Q: The target is Protein accelerated cell death 6 from Quercus, possibly just one domain of it.

Target sequence: MDVGLFNAAISGNDSFFEEIGGVNLNLKQVTRRGNSVLHVAAKSGKVQIMKKVLDSQPSLLYMENCKGNTALHIAASLGHVDMTKRLISCAKDQEAAVKNLLLRKINLGKNTALHEAIRNDHYDIVELLIREDPELASFTNNALESPLFLAY

Starting minibinder: MSSEERLRRRIRVLARIAFAFFLVNGLSRMETEFERVFRRLLAEDDDDEEAEEEFEEALEEAEEEPNDPVRVFFIFFRAFIRLFLRRRRRR

Folding the sequences together gives this model.
Amino acid sequence: MDVGLFNAAISGNDSFFEEIGGVNLNLKQVTRRGNSVLHVAAKSGKVQIMKKVLDSQPSLLYMENCKGNTALHIAASLGHVDMTKRLISCAKDQEAAVKNLLLRKINLGKNTALHEAIRNDHYDIVELLIREDPELASFTNNALESPLFLAY
Amino acid sequence: MSSEERLRRRIRVLARIAFAFFLVNGLSRMETEFERVFRRLLAEDDDDEEAEEEFEEALEEAEEEPNDPVRVFFIFFRAFIRLFLRRRRRR
Repeated sequence: MDVGLFNAAISGNDSFFEEIGGVNLNLKQVTRRGNSVLHVAAKSGKVQIMKKVLDSQPSLLYMENCKGNTALHIAASLGHVDMTKRLISCAKDQEAAVKNLLLRKINLGKNTALHEAIRNDHYDIVELLIREDPELASFTNNALESPLFLAY
Repeated sequence: MSSEERLRRRIRVLARIAFAFFLVNGLSRMETEFERVFRRLLAEDDDDEEAEEEFEEALEEAEEEPNDPVRVFFIFFRAFIRLFLRRRRRR
């Protein structure tokens, strides 16, 4: 991944995209672990670049890294409430059905973002995800863990 | 956050998850899910005969309210929370 792009995602430097104006930067490029600029931003919790990145490349919302994680999985796992809200909002802006596709995506362990939030005790995110899509309560992962079992 | 505040928040989260499952899937699937979760929790401590008895009592109480699915849901959820609180005291 381009070092400038990576550093912009880590720091939340959205002026980077103005500095590269007129240059076609590939926003689908990935790290060795398959992380896009959106995965890196989700990991850092920096929401500042989200609008510019997703306006240019909306498909990044659904891009999976080497573990099958979307940016939403990462934000939910790490407790980044504002990033989680922003990712859901961006998906809603595309289409309501597309939001449910994002929320219901499973990683290689068949965990949704809800499973990740529960496992790491991020209660604000758990309540947010359940409110946005109650169907998530029905998903079991490869370990046969339902959200109810995991929350216990 | 205090230990008591953490417990209250966790019980609220459990309630929201369980009720969401009930609304989406209906009572019959909710009963199956509660039983499945209870069986896994019982397997974690095979000497917990009180937990088995409490679940069986919830089944019997639920049969007395066949026409009120919300009340049946709360019968099972109460049994689930009683188990959660009992085992938390042991941990």

Where is the site?

A: It spans helices and loops from target Ile118 to Tyr152, facing binder helices 1, 2 and 4. The binder has 91 residues, so higher numbers always belong to the target. Every structure and binding effect here is computed, not measured.

Q: In the first trial, do p.Arg9Lys, p.Arg16Leu and p.Glu44Asp hurt binding?

A: No, predicted binding is essentially unchanged. On helix 1, positions 9 and 16 lose their salt bridges to target Glu127, perhaps offset by a new one from Arg6 to target Asp121. Asp44 makes no lasting contact. The starting design remains the parent, meaning the best so far.

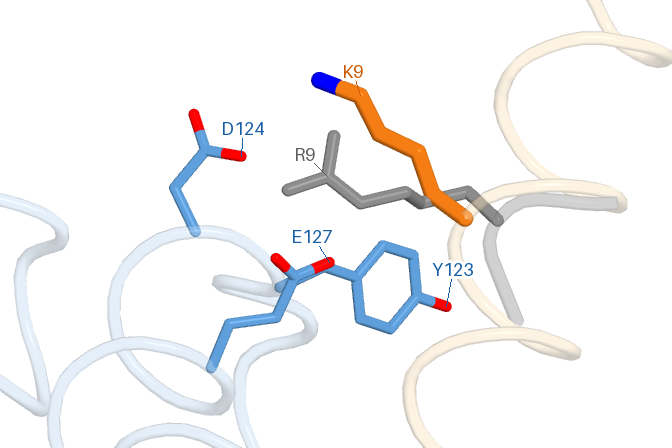
The p.Arg9Lys swap, old side chain gray and new orange, with target Tyr123, Asp124 and Glu127 in blue. Only one of the repeated predictions is pictured each time, with dashes for its possible hydrogen bonds; the text counts only contacts that most of the models share.

Q: Do p.Arg12Tyr, p.Phe21Tyr and p.Glu33Arg reduce affinity?

A: Yes, predicted affinity falls sharply. Tyr12 replaces a salt bridge to target Glu127 with a hydrogen bond, Tyr21 trades target Ser138 for Leu148, and Arg33 loses the hydrogen bond to target Ser146. The whole binder shifts, making blame hard to assign.

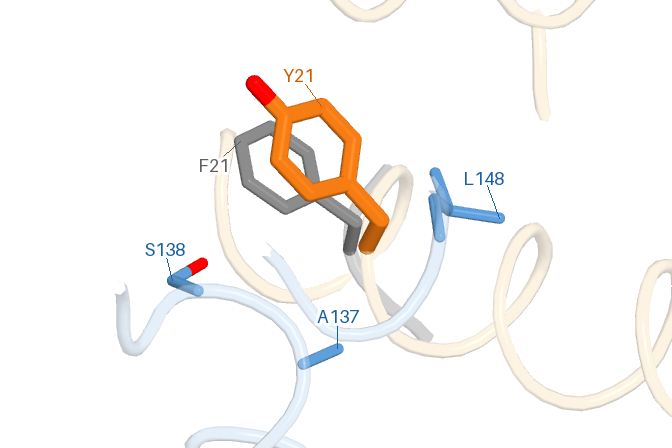
The p.Phe21Tyr swap with target Ala137, Ser138 and Leu148.

Q: Quick check on p.Arg9Lys, p.Leu41Ala and p.Leu59Lys: gain, loss, or wash?

A: A predicted gain, and this becomes the parent. Lys9 keeps its bridge to target Asp124 but not Glu127, Ala41 largely withdraws from target Phe149 and Tyr152, and Lys59 lies outside the interface. Binder Leu14 now meets Tyr152 and Ala18 meets Leu148, so trimming position 41 may let helix 1 settle.

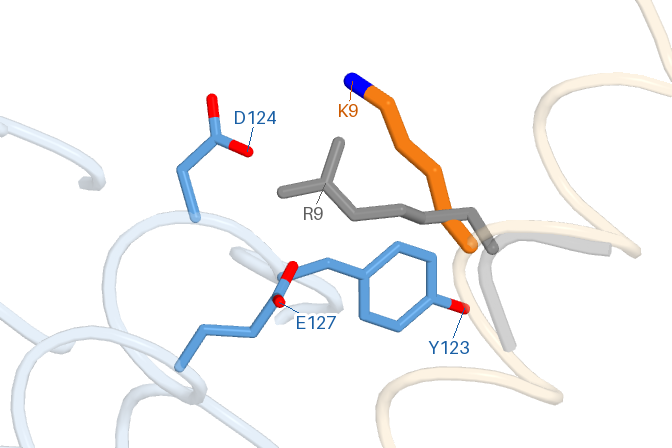
The p.Arg9Lys swap with target Tyr123, Asp124 and Glu127.

Q: Do p.Arg6Leu, p.Val24His and p.Arg36Thr hurt binding?

A: No, modelled binding holds steady, and the parent stays. Position 6 still only grazes target Tyr123, while His24 keeps target Glu135 but loses Pro134. Thr36 drops the hydrogen bond to target Leu144's backbone, but Arg40 picks one up, possibly compensating.

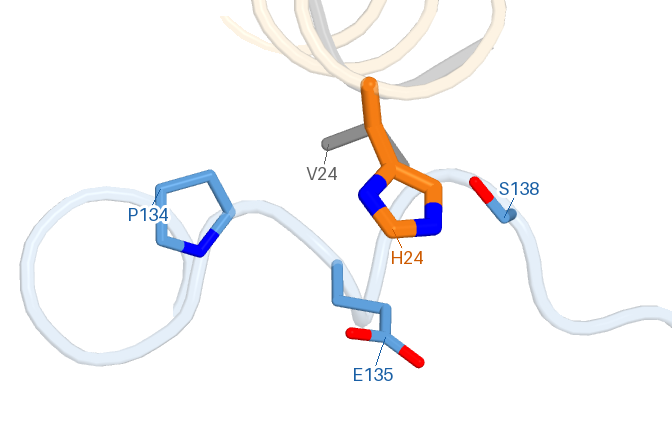
The p.Val24His swap with target Pro134, Glu135 and Ser138.

Q: Do p.Leu14Ile, p.Ala20Ser, p.Leu83Ile and p.Phe84Lys reduce affinity?

A: No, predicted affinity increases, and all four pass into the new parent. Ile14, Ile83 and Lys84 keep much the same contacts around target Tyr152, while Ser20 loses target Ile130. Binder Arg36 and Arg40 gain hydrogen bonds to Ser146 and Leu144, which may help, but no swap can be credited alone.

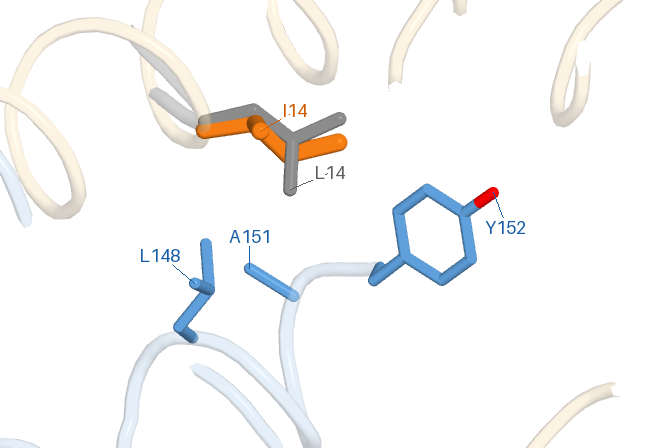
The p.Leu14Ile swap with target Leu148, Ala151 and Tyr152.

Q: Gain, loss, or wash for p.Ile14Val, p.Ser20Ile, p.Glu44Leu and p.Phe80Ile?

A: A predicted loss. The smaller Val14 and Ile80 no longer reach target Tyr152 and Leu148, respectively. Ile20 adds target Ile130, apparently too little to replace that nonpolar packing, and Leu44 stays off the target.

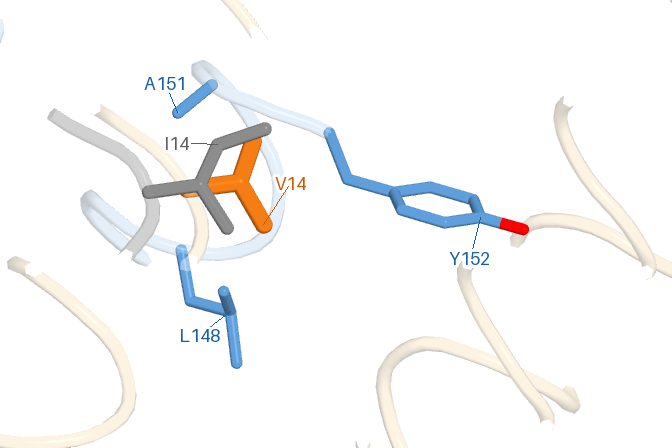
The p.Ile14Val swap with target Leu148, Ala151 and Tyr152.

Q: Does the trial with p.Ile17Phe, p.Asn25His, p.Phe80Tyr and p.Lys84Trp hurt binding?

A: Yes, predicted binding suffers badly, and the binder cannot be placed reliably. In the parent, Ile17 nestles among target Ile118, Ile130, Pro147 and Leu148. A ring may overfill that pocket, though the other swaps could contribute.

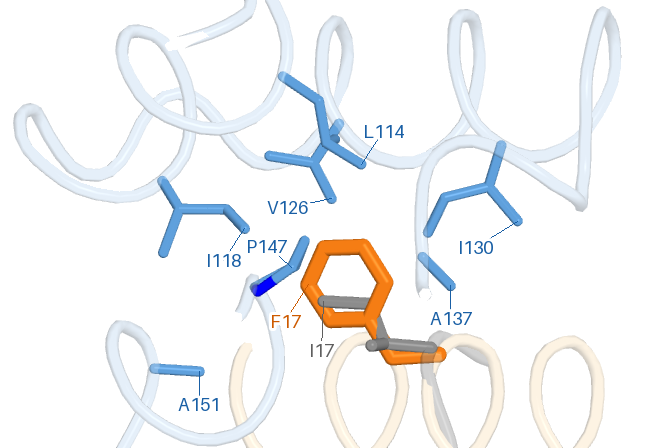
The p.Ile17Phe swap with target Ile118, Ile130 and Pro147.

Q: Do p.Ala18Gly, p.Phe21His and p.Arg88Phe reduce affinity?

A: Yes, computed affinity drops steeply. The more polar His21 keeps target Ala137 but loses Ser138. Gly18 still only brushes target Leu148, though glycine may loosen helix 1. Position 88 remains out of contact.

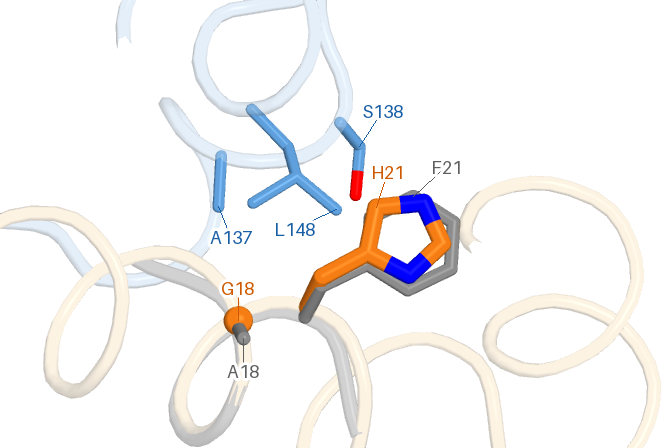
The p.Phe21His and p.Ala18Gly swaps with target Ala137, Ser138 and Leu148.

Q: And p.Arg10Val, p.Ala41Met and p.Ile83Phe: gain, loss, or wash?

A: A modelled loss. Val10 still rests on target Tyr123 but cannot donate arginine's hydrogen bonds to the backbone of Ala151 and Tyr152. That seems to outweigh the added packing of Met41 on target Phe149 and Phe83 on Tyr152.

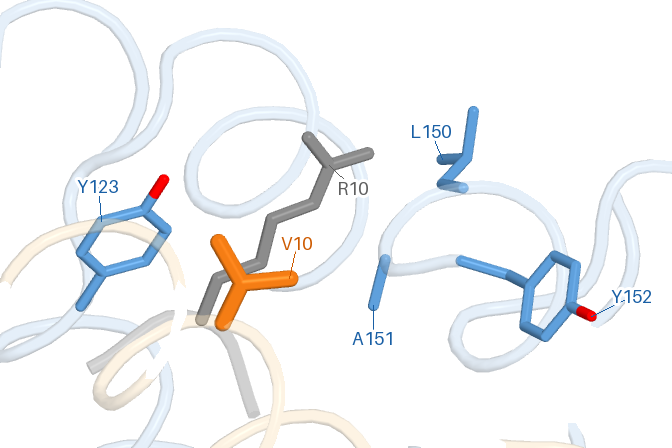
The p.Arg10Val swap with target Tyr123, Ala151 and Tyr152.

Q: Do p.Arg12Asn, p.Ile17Val and p.Arg40Val hurt binding?

A: Yes, they are predicted to hurt it. Asn12 turns the salt bridge with target Glu127 into a hydrogen bond, Val17 falls short of target Ile118, and Val40 loses hydrogen bonds to the target backbone at Ala143 and Leu144. Each shortening could contribute.

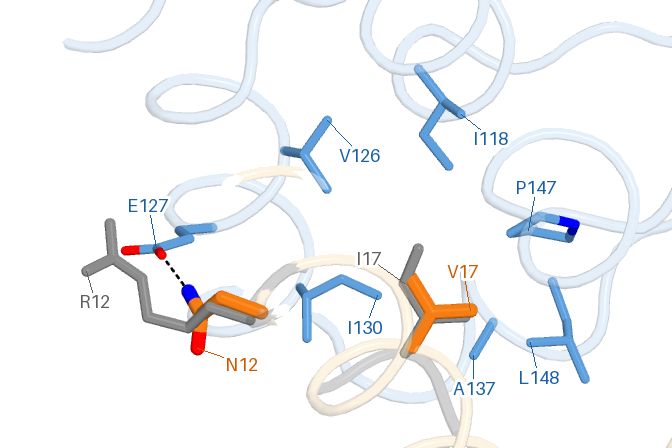
The p.Ile17Val and p.Arg12Asn swaps with target Ile118, Glu127 and Ile130.

Q: Do p.Arg10Ile, p.Phe21Leu, p.Val37Trp and p.Lys84Met reduce affinity?

A: Yes, predicted affinity is far lower. Ile10 and Met84 forfeit hydrogen bonds to the end of the target chain. Trp37 keeps target Tyr152 but loses Leu148 and Phe149, suggesting it is too bulky for valine's place. Leu21 retains phenylalanine's partners.

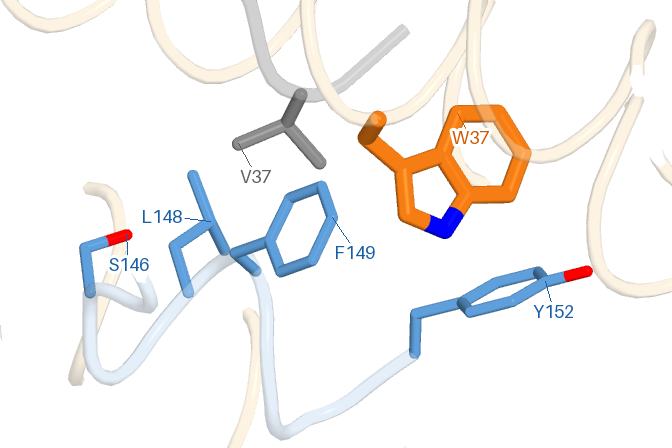
The p.Val37Trp swap with target Leu148, Phe149 and Tyr152.

Q: Quick check on p.Val13His, p.Ile14Met, p.Arg36Val and p.Phe80Ala: gain, loss, or wash?

A: A large predicted loss. His13 leaves target Val126, Val36 cannot hydrogen-bond to the target loop, and Ala80 lacks the ring that covered target Leu148 and Tyr152. Met14 keeps its partners, so the other swaps seem likelier causes.

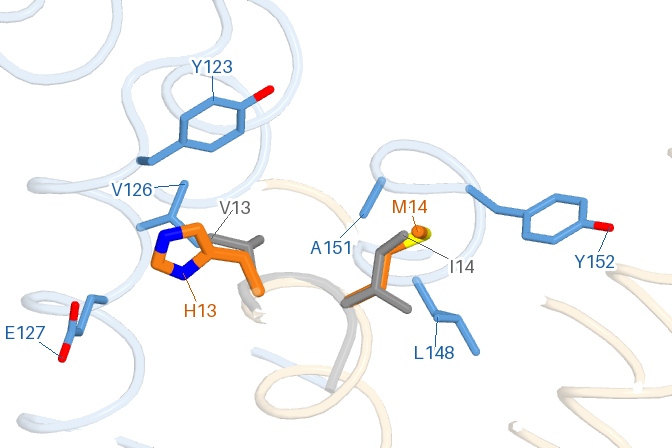
The p.Ile14Met and p.Val13His swaps with target Tyr123, Val126, Ala151 and Tyr152.

Q: Do p.Ile17Val, p.Glu33Gln and p.Val37Ala hurt binding?

A: Yes, computed binding is much weaker. Val17 again misses target Ile118, and Ala37 gives up target Leu148 and Phe149. Gln33 preserves the hydrogen bond to target Ser146, so lost hydrophobic packing is the more plausible explanation.

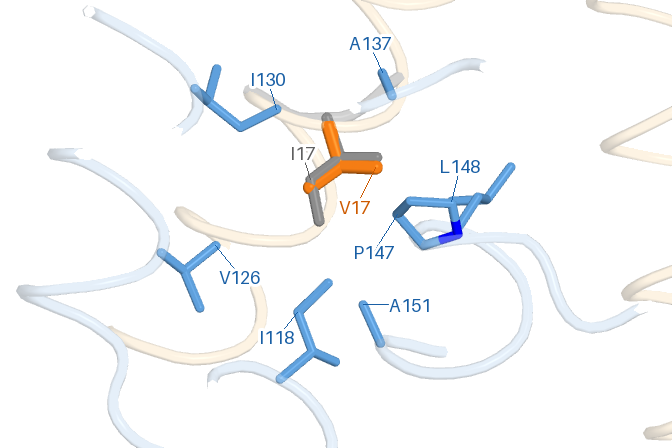
The p.Ile17Val swap with target Ile118, Ile130 and Leu148.

Q: Does the trial with p.Phe21His, p.Val24Gln, p.Arg40His and p.Phe80Tyr reduce affinity?

A: Yes, expected affinity decreases greatly. His21, Gln24 and Tyr80 all gain hydrogen bonds to the target backbone, while His40 loses those to target Ala143 and Leu144. The new bonds may not repay the cost of stripping water from polar groups.

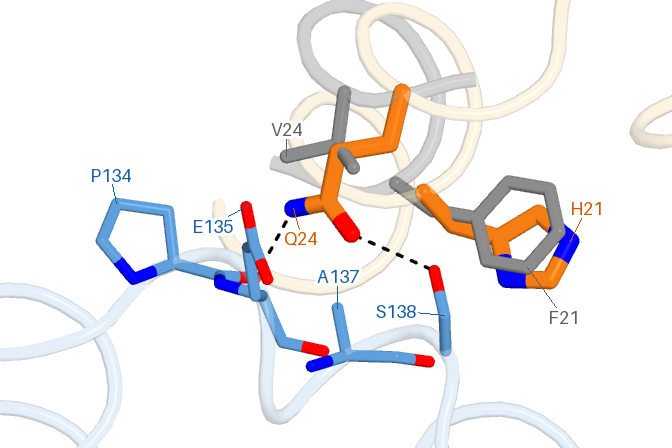
The p.Val24Gln and p.Phe21His swaps with target Pro134, Glu135, Ala137 and Ser138.

Q: Gain, loss, or wash for p.Arg10Lys, p.Ile17Tyr, p.Arg36Phe and p.Lys84Phe?

A: A heavy predicted loss, with no trustworthy arrangement to read contacts from. Tyr17 may crowd isoleucine's pocket, and a phenyl ring cannot supply Arg36's hydrogen bonds to target Leu144 and Ser146.

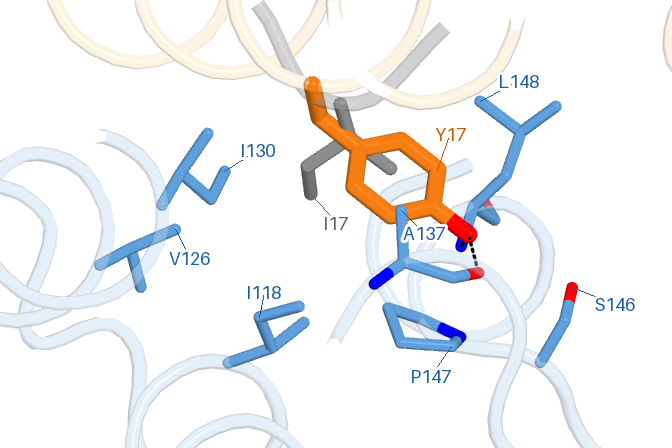
The p.Ile17Tyr swap with target Ile118, Ile130 and Leu148.

Q: Do p.Arg6Val, p.Ile17Asp and p.Glu33Leu hurt binding?

A: Yes, predicted binding is far worse, and the binder's placement is uncertain. Asp17 would bury a charge among nonpolar target residues, which is probably costly, and Leu33 cannot keep the hydrogen bond to target Ser146.

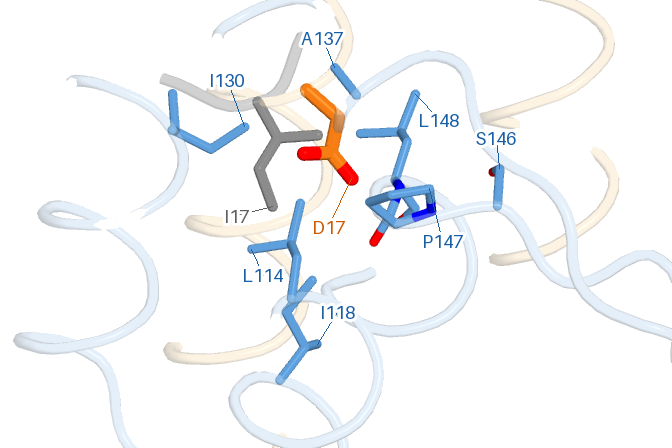
The p.Ile17Asp swap, laid onto the parent's pose, with target Ile118, Ile130 and Leu148.

Q: Which design comes out best?

A: The predictions favor the fifth trial's design, which carries p.Arg9Lys, p.Leu41Ala and p.Leu59Lys, plus p.Leu14Ile, p.Ala20Ser, p.Leu83Ile and p.Phe84Lys.

Final sequence: MSSEERLRKRIRVIARIAFSFFLVNGLSRMETEFERVFRRALAEDDDDEEAEEEFEEAKEEAEEEPNDPVRVFFIFFRAFIRIKLRRRRRR

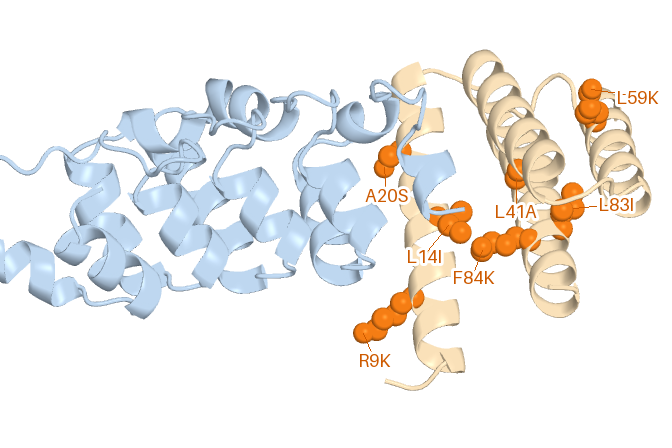
The final complex, target pale blue and binder pale orange, with side chains changed from the start as orange spheres.

Q: What does this target want from a binder?

A: The swaps come in groups, so each position's role is inferred. The predictions favor a closely fitted nonpolar center: Ile17 reaching target Ile118, Phe21 over target Ala137 and Ser138, and Ile14, Val37 and Phe80 around the target stretch from Leu148 to Tyr152. At the rim they favor long polar side chains, with Arg10 bonding to the target's terminal backbone, Arg12 pairing with target Glu127, and Arg36 or Arg40 holding the target loop at Leu144. They disfavor rings, charge or shortening at binder position 17, polar groups at 21, much larger or smaller residues at 37, and losing the ring at 80 or the arginine at 10.